Researcher: One arginine in a loop of the target, interleukin-1 from Afrotheria, both hydrogen-bonds to the backbone of an 88-residue minibinder and pairs with one of its acidic side chains.

The target is: MCSLPMARYYIIKDADQKTLYMRDGQLLVGDPDADNCCAEKICVLPNRALDRTKVPILLGIQGGSRCLACVETEEGPSLQLEDVSIEDLYKGGEQATRFTFFQSSMGSAFRLEAAAWPGWFLCGPAESQQPVRLAKESDPSARTEFYFEQSR

The starting binder is: GSKNLEELIKALKKIAKEIRKSKQDVNFDFLKMQILVFLDEEFQEEFDEVIEELDKVAKIKNEKDKIKKLLKFLDKLIKKLEKIKKKQ

The two are predicted to dock like this:
Amino acid sequence: MCSLPMARYYIIKDADQKTLYMRDGQLLVGDPDADNCCAEKICVLPNRALDRTKVPILLGIQGGSRCLACVETEEGPSLQLEDVSIEDLYKGGEQATRFTFFQSSMGSAFRLEAAAWPGWFLCGPAESQQPVRLAKESDPSARTEFYFEQSR
Amino acid sequence: GSKNLEELIKALKKIAKEIRKSKQDVNFDFLKMQILVFLDEEFQEEFDEVIEELDKVAKIKNEKDKIKKLLKFLDKLIKKLEKIKKKQ
Repeated sequence: MCSLPMARYYIIKDADQKTLYMRDGQLLVGDPDADNCCAEKICVLPNRALDRTKVPILLGIQGGSRCLACVETEEGPSLQLEDVSIEDLYKGGEQATRFTFFQSSMGSAFRLEAAAWPGWFLCGPAESQQPVRLAKESDPSARTEFYFEQSR
Repeated sequence: GSKNLEELIKALKKIAKEIRKSKQDVNFDFLKMQILVFLDEEFQEEFDEVIEELDKVAKIKNEKDKIKKLLKFLDKLIKKLEKIKKKQ
């Protein structure tokens, strides 16, 4: 995959220092070392076709060859990992809206709101080694605060 | 084009205004992204400059000096972009 100069890579952790990592095709929140895995380096690019004041970003895994996507279901939006290049999404503009998250800060932490589904956020469960998902802010089990550590 | 440059200048002025008003702790990782979403590929030099300068400023221990240096950088960047706009 070609590295765009604007691409930034981050290790993402929650408030309990649980880390995003890949295992068996899933993006989990937990201790990657316990699963003999490494922290996932999340590729970040902007979606400049959306309201830039809301900090619209795309989130890629596996070097940007797959991306986090929001998919409509009968129970509401669901998080999926799709085999689409983050570079292609970056070039796709408004057609990448279901792959876009609005980044906001709360002190040193961040929240990631699904651009296509206002009020729904990327979240991790309290339990370790469980998948990331989407949840409403009102969900008492939702942990929506994350920390970004810049990686190379 | 020039519309994107105008929006970038407006965004930077708004960010600087809010920092002057609040004088609160600045989340530099978030500020970095707030600026970078406005920097199209034609502004690659400015992109590198933003990253480098914000990393330097974030290391300053004195909070008042940190905010002063940050605002000075934003003002310098705005002036540079306004010169580029005039050439278009």

What surrounds that arginine?

Modeller: It is target R48, and with nearby R52 it meets the end of binder helix 2 and the following loop. The rest of that helix lies across the target's strands, while helix 3 reaches target P5 and M6. All structures and outcomes here come from computational prediction, and no binding has been measured.

Researcher: The first step is N27->D/K32->Y. Binder N27, in a loop, hydrogen-bonds to the target's G107 backbone and rests on F110; K32, in helix 2, hydrogen-bonds to target Q150. What does this do to binding?

Modeller: Predicted binding becomes far weaker, and the binder has no reliable placement. Aspartate lacks asparagine's hydrogen-bond donor and tyrosine is bulky, so either could be responsible. The start remains the working design, the best so far, on which each step builds.

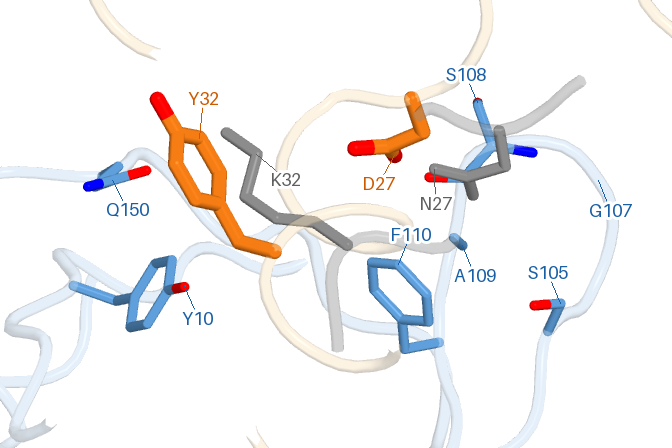
N27->D/K32->Y near target G107, F110 and Q150, with old side chains gray, new ones orange and target residues blue. Here and below, any dashes link polar atoms that lie close in one sampled model; only those that persist from model to model count as bonds in the text.

Researcher: Is F30->T/Q34->N, in helix 2, likely to hurt? F30 lies against target V55, Q103, S104, S105 and F110, while Q34 grazes V55.

Modeller: Yes, it likely hurts a great deal. T30 only brushes target Q103, S105 and F110, and N34 still grazes V55. Threonine probably cannot cover the surface the ring did.

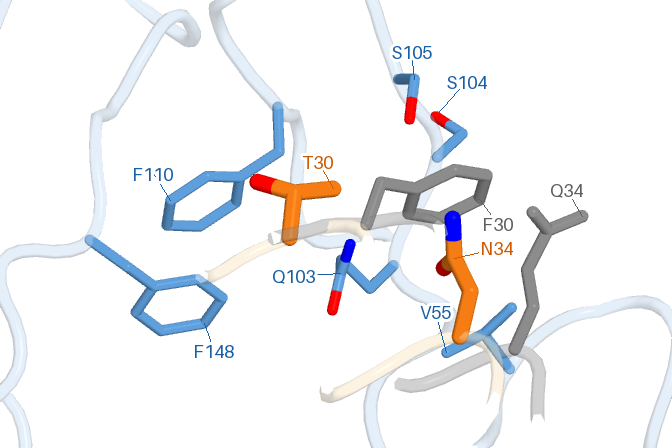
F30->T/Q34->N near target V55, Q103, S105 and F110.

Researcher: Which way does N4->Y/F30->W/F47->Q push binding? N4, in helix 1, skims target R52, F30 fills that same patch, and F47, in helix 3, covers target P5 and M6.

Modeller: Sharply downward, in the prediction. Y4 settles against target R52, and W30 keeps most of the patch and hydrogen-bonds to the Q103 backbone. But Q47 leaves P5 and M6, and that lost nonpolar cover may outweigh the gains.

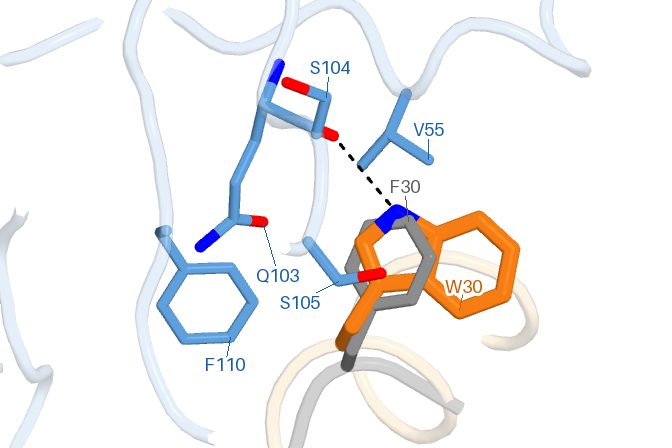
F30->W among target V55, Q103, S104, S105 and F110.

Researcher: What follows from L39->A/Q44->N, in the loop after helix 2? The L39 backbone hydrogen-bonds to target R48, and Q44 touches target P5.

Modeller: Modelled binding is about unchanged, so the working design stays. Both contacts survive, as suits a backbone bond that needs no particular side chain. Binder E7 gains a salt bridge to target R52, perhaps offsetting bonds lost elsewhere to both arginines.

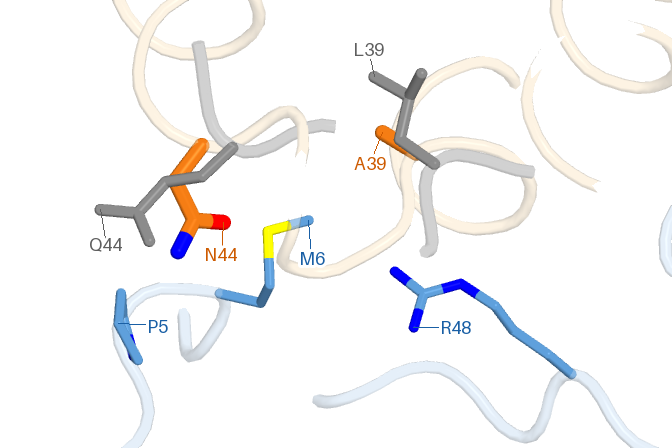
L39->A/Q44->N beside target P5, M6 and R48.

Researcher: Would D40->E/E41->D, in that loop, harm the interaction? D40 forms salt bridges with target R48 and R52; E41 touches and hydrogen-bonds to target Y90.

Modeller: No, it should help, and both replacements enter the working design. E40 lies along target R48 and pairs with R52, while D41 pairs with R48 and keeps Y90. Binder V37 and F38 lose backbone bonds to R52, but the exchanged lengths may fit the acids to the arginines better.

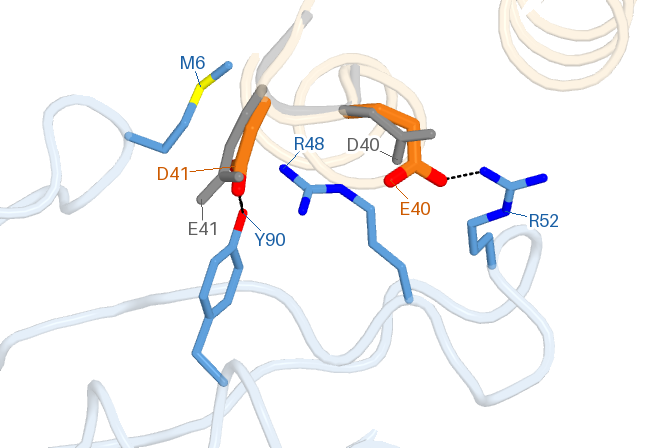
D40->E/E41->D beside target R48, R52 and Y90.

Researcher: Where does N27->P/L39->V take binding? N27 holds target G107 and F110, and the L39 backbone holds R48.

Modeller: Far downward, by prediction. V39 keeps the backbone bond, but P27 touches target S108 in place of the old partners. Proline cannot donate a hydrogen bond and stiffens the loop, which may explain the loss.

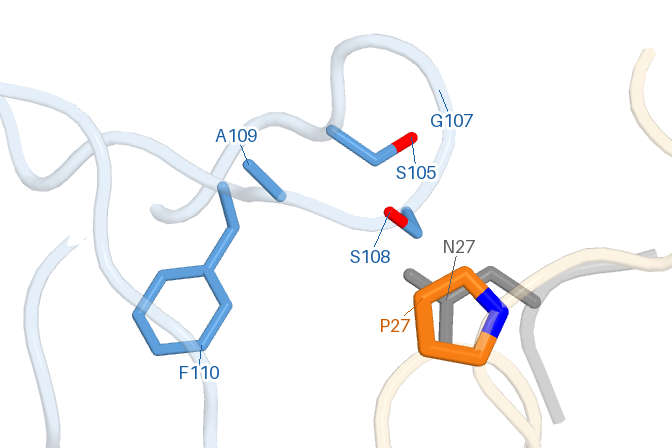
N27->P near target G107, S108 and F110.

Researcher: What is the consequence of D29->E/K32->V/E46->Q? In helix 2, D29 touches target F110, and K32 bonds to Q150 while sitting near R8. E46, in helix 3, has no lasting target contact.

Modeller: Binding is predicted to strengthen, and all three are carried forward. E29 reaches target Y10, V32 skims R8 and Y10, and Q46 stays clear. Binder M33 and L36 gain packing on target R8 and M6, although N27 loses its G107 bond and D41 its salt bridge. Removing a positive charge beside R8 plausibly helps, but no replacement is isolated.

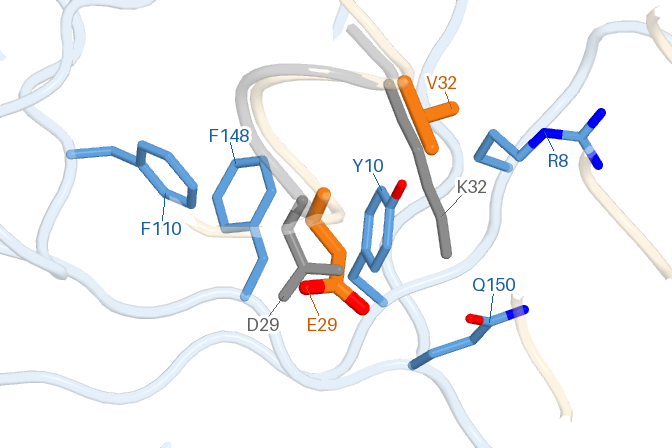
D29->E/K32->V near target R8, Y10, F110 and Q150.

Researcher: Does E29->K/E40->M hurt? E29 leans on target Y10, and E40 now pairs with both R48 and R52.

Modeller: Yes, it is expected to hurt badly, and no dependable complex emerges. Losing two acids and adding a lysine probably suits this arginine-rich site poorly.

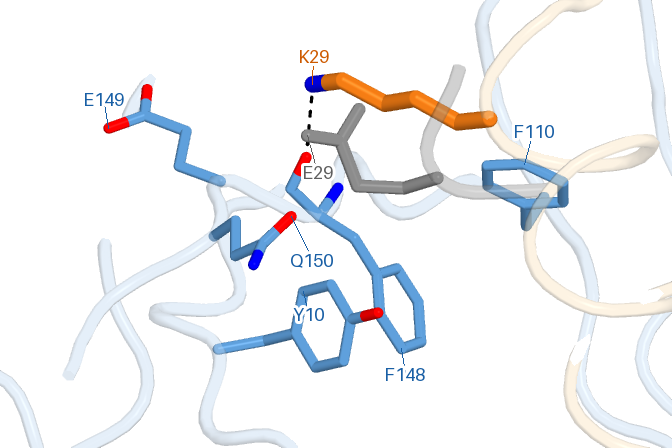
E29->K near target Y10, F110 and F148.

Researcher: In which direction does N4->Q/L39->V/V57->I move binding? N4 skims target R52, L39 now touches M6 besides bonding to R48, and V57, in helix 3, makes no regular contact.

Modeller: Downward, as computed. Q4 and I57 stay off the target, and V39 keeps only the backbone bond. Binder L36 also leaves target M6, and E40 loses its R48 salt bridge. Shorter valine may be unable to reach M6.

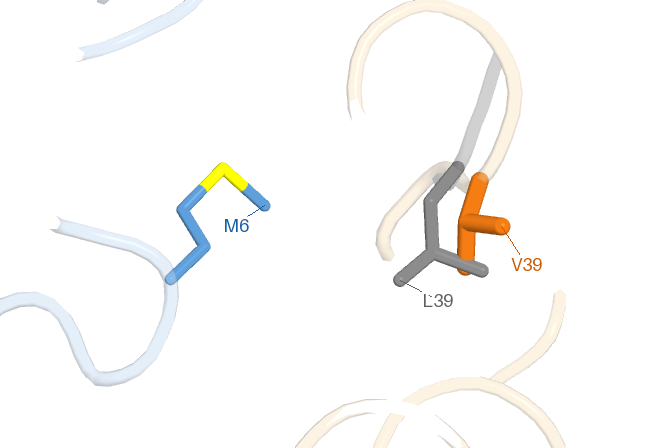
L39->V beside target M6.

Researcher: What does N27->F/L36->A/E40->A do? N27 now bonds to the target's S108 backbone and touches F110, L36 in helix 2 covers target M6 and R8, and E40 pairs with R48 and R52.

Modeller: Predicted binding becomes much weaker, with no trustworthy arrangement of the chains. A hydrogen-bonding group, a nonpolar contact and a charge disappear together, so their shares are unclear.

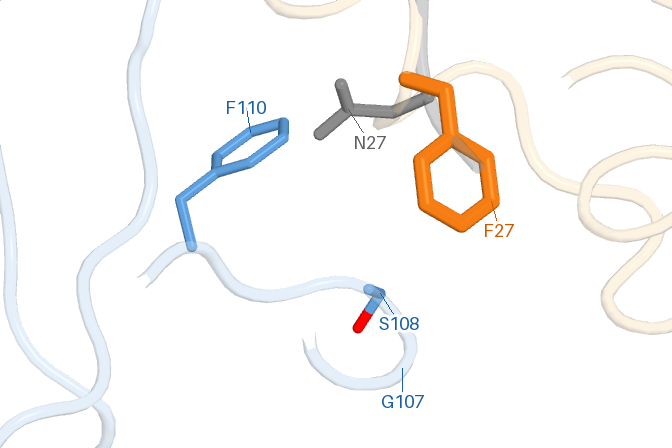
N27->F near target G107, S108 and F110.

Researcher: Is F30->V/L36->H/D55->S likely to be harmful? F30 spans its patch from target V55 to F110, L36 covers M6 and R8, and binder D55, in helix 3, forms a salt bridge with target R8.

Modeller: Yes, it likely does great harm. H36 finds hydrogen bonds to target M6 and R48, but V30 keeps only Q103 and S105, and S55 lets go of R8. The new bonds apparently cannot repay the missing ring and charge.

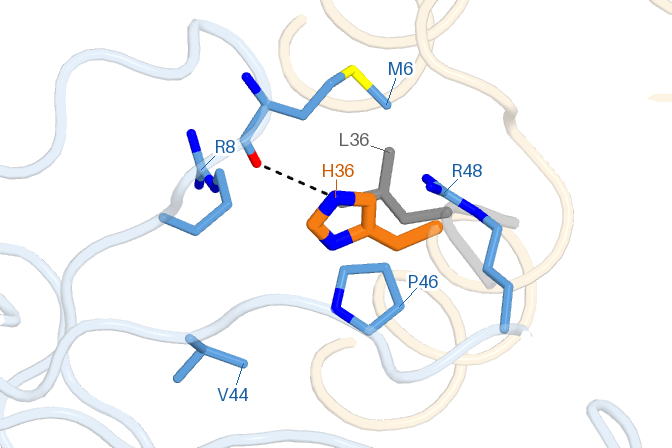
L36->H among target M6, R8, P46 and R48.

Researcher: Which way does E29->W/Q34->T/L39->T send binding? E29 touches target Y10, Q34 grazes V55, and L39 contacts M6 and R48.

Modeller: Steeply downward, in the model. The threonines keep the old contacts, and W29 spreads over target Y10, I57, Q103, F110 and F148. However, binder N27 and F30 lose F110, and M33 loses V55. The large ring may displace its neighbours.

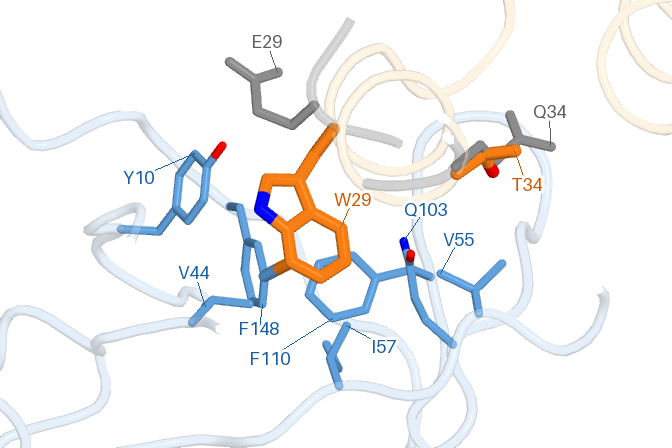
E29->W/Q34->T near target Y10, V55, I57, F110 and F148.

Researcher: What comes of D25->L/V37->I/F47->K? D25, in a loop, brushes target G107. V37, in helix 2, nestles among target P46, R52, V55 and P56, and F47 covers P5 and M6.

Modeller: Computed binding becomes far weaker. L25 drifts clear, I37 loses target P56 and the backbone bond to R52, and K47 leaves P5 and M6. Binder L36 and L39 leave M6 too, suggesting that this nonpolar cluster may depend on the phenylalanine.

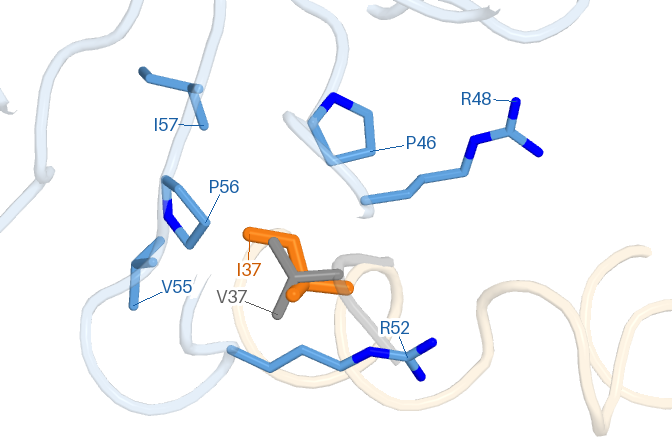
V37->I among target P46, R52, V55 and P56.

Researcher: Would E29->S/E40->D/D55->S weaken the interaction? These acids meet target Y10, the R48 and R52 pair, and R8, respectively.

Modeller: Yes, the prediction is a large loss. S29 only skims target Y10, F110 and F148, D40 pairs with R52 alone, and S55 leaves R8. Binder F30 also loses much of its patch. Shorter side chains and less negative charge probably loosen the fit.

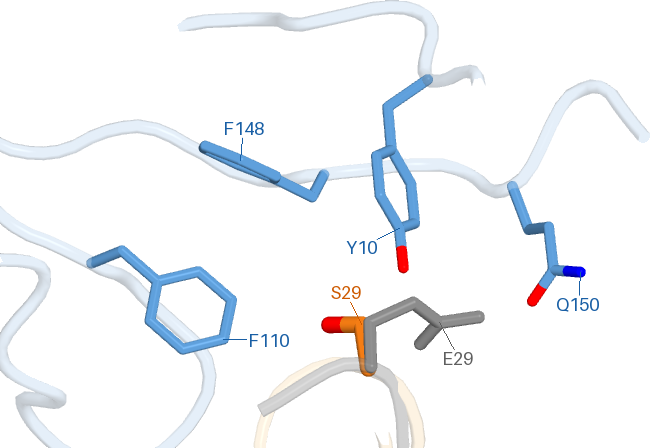
E29->S near target Y10, F110 and F148.

Researcher: Where does V37->M/D55->E/A58->L push binding? V37 sits in its hollow by target P46, D55 pairs with R8, and A58, in helix 3, brushes target Q150.

Modeller: Strongly downward, by prediction. M37 still touches target P46, V55 and P56, E55 keeps the salt bridge, and L58 loses contact. The binder shifts, taking M33 off target R8 and both L36 and L39 off M6. The longer side chains may push it out of position.

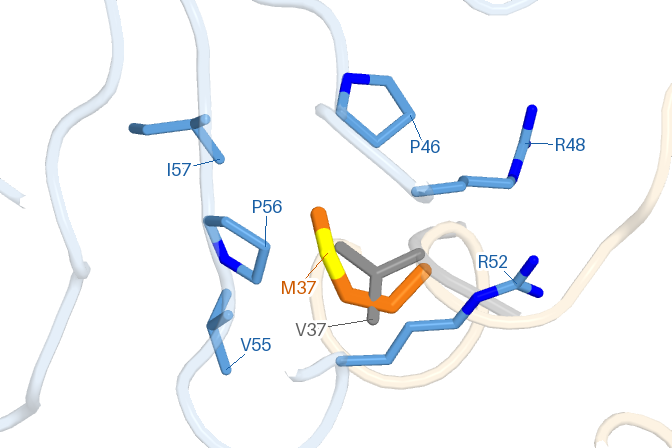
V37->M among target P46, R48, R52, V55 and P56.

Researcher: What effect has N4->Q/I51->L? N4 skims target R52, and I51, in helix 3, rests on target P5.

Modeller: Binding is expected to weaken. L51 touches both P5 and M6, while Q4 leaves the target and binder E40 loses its R48 salt bridge. That bridge also vanishes in the earlier step containing N4->Q, which hints at a shared cause without establishing it.

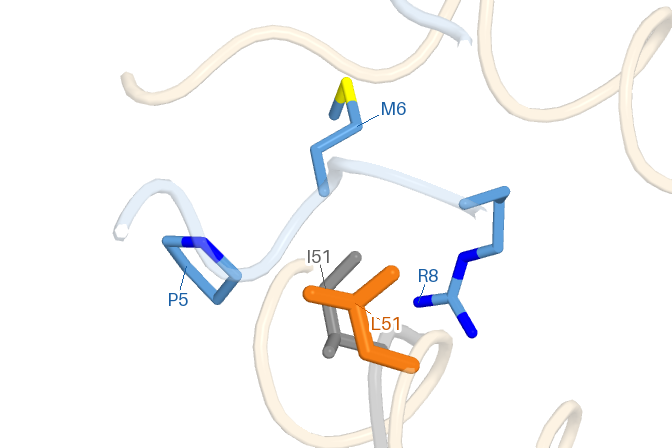
I51->L near target P5, M6 and R8.

Researcher: Is N27->H/M33->Y/I51->V likely to hurt? N27 holds target S108 and F110, M33 in helix 2 lies among target R8, V44, V55 and I57, and I51 touches P5.

Modeller: Yes, it likely hurts severely, and the binder's position becomes uncertain. A rigid tyrosine may not fit where flexible methionine does, though the other replacements could contribute.

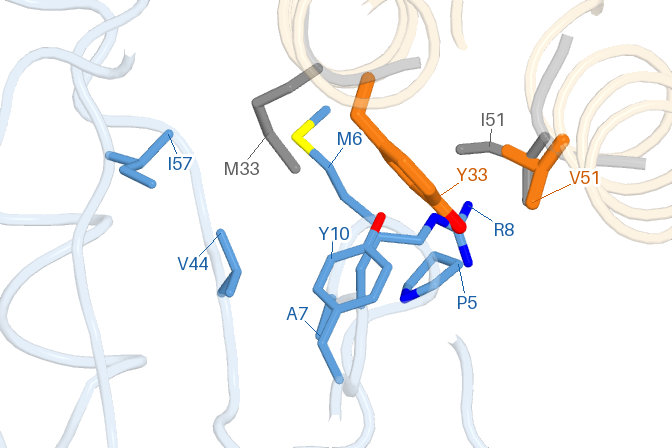
M33->Y/I51->V, laid onto the earlier design's pose, near target P5, R8, V44 and I57.

Researcher: In which direction does M33->V/D55->E/K61->R push binding? M33 fills that same space, D55 pairs with target R8, and K61, in a loop, stays off the target.

Modeller: Far downward, as modelled. V33 only grazes target Y10, V55, I57 and Q103, and neither E55 nor R61 holds a contact. Valine seems too short, and glutamate does not reliably keep the R8 pairing.

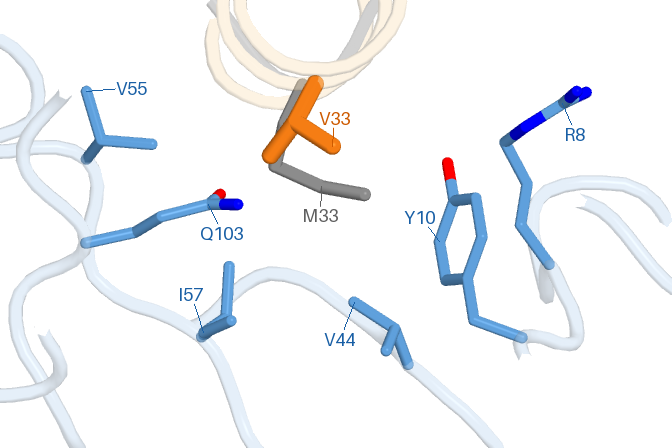
M33->V near target R8, Y10, V44, V55 and I57.

Researcher: What results from V37->G/D41->A/K61->E? V37 occupies the hollow by target P46, D41 now only brushes R48, and K61 has no stable partner.

Modeller: Predicted binding becomes much weaker. A41 and E61 change little in contact, but G37 only skims target P46, R48 and R52. Binder M33, L39 and E40 lose packing as well. Glycine probably empties the hollow and may destabilize the helix end.

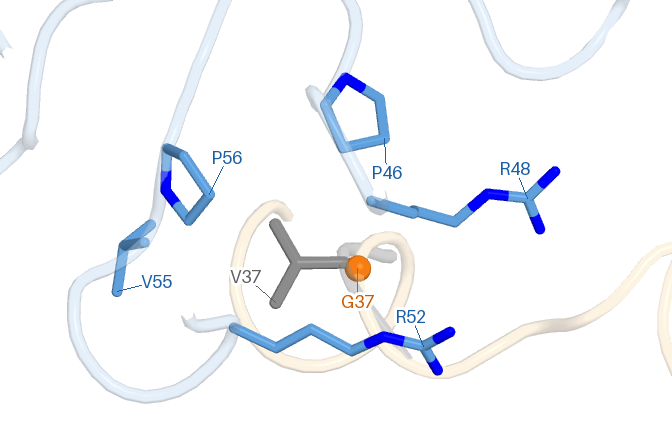
V37->G among target P46, R48, R52, V55 and P56.

Researcher: Which design is best overall?

Modeller: The one carrying D29->E/K32->V/D40->E/E41->D/E46->Q, which has a confidently modelled interface and is predicted to bind far better than the start.

Its sequence is: GSKNLEELIKALKKIAKEIRKSKQDVNFEFLVMQILVFLEDEFQEQFDEVIEELDKVAKIKNEKDKIKKLLKFLDKLIKKLEKIKKKQ

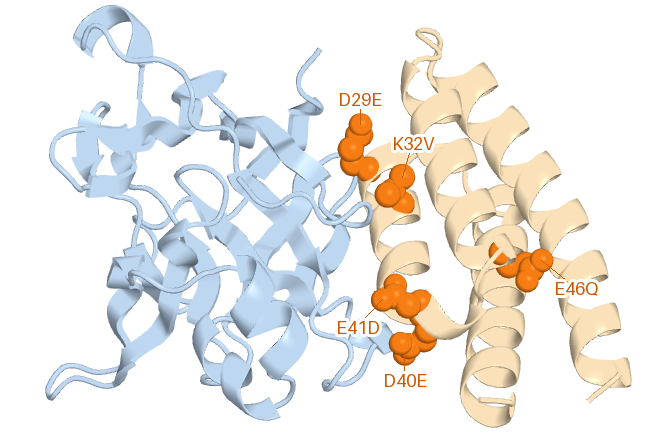
The whole final complex, with the target pale blue, the binder pale orange and side chains that differ from the start as orange spheres.

Researcher: What does this target want from a binder?

Modeller: The predictions favor a closely fitted nonpolar core with acids around it, though every step combines replacements, so individual preferences are inferred. In binder helix 2, they favor phenylalanine at 30 against target Q103 to S105 and F110, flexible methionine at 33 by V44 and I57, and compact valine at 37 by P46 and P56. Binder F38 covers target R52 and T53, while L36, L39, F47 and I51 cover the P5 and M6 region.

Around that core, they favor glutamate at binder 40 for target R48 and R52, alongside aspartate at 41, and aspartate at 55 for R8. Asparagine at 27 supplies a hydrogen bond to the target's loop, and glutamate at 29 reaches Y10. They disfavor a positive charge beside target R8, removing the acids that pair with arginines, making position 47 polar, and shrinking or enlarging the core side chains, even when a larger one adds contacts.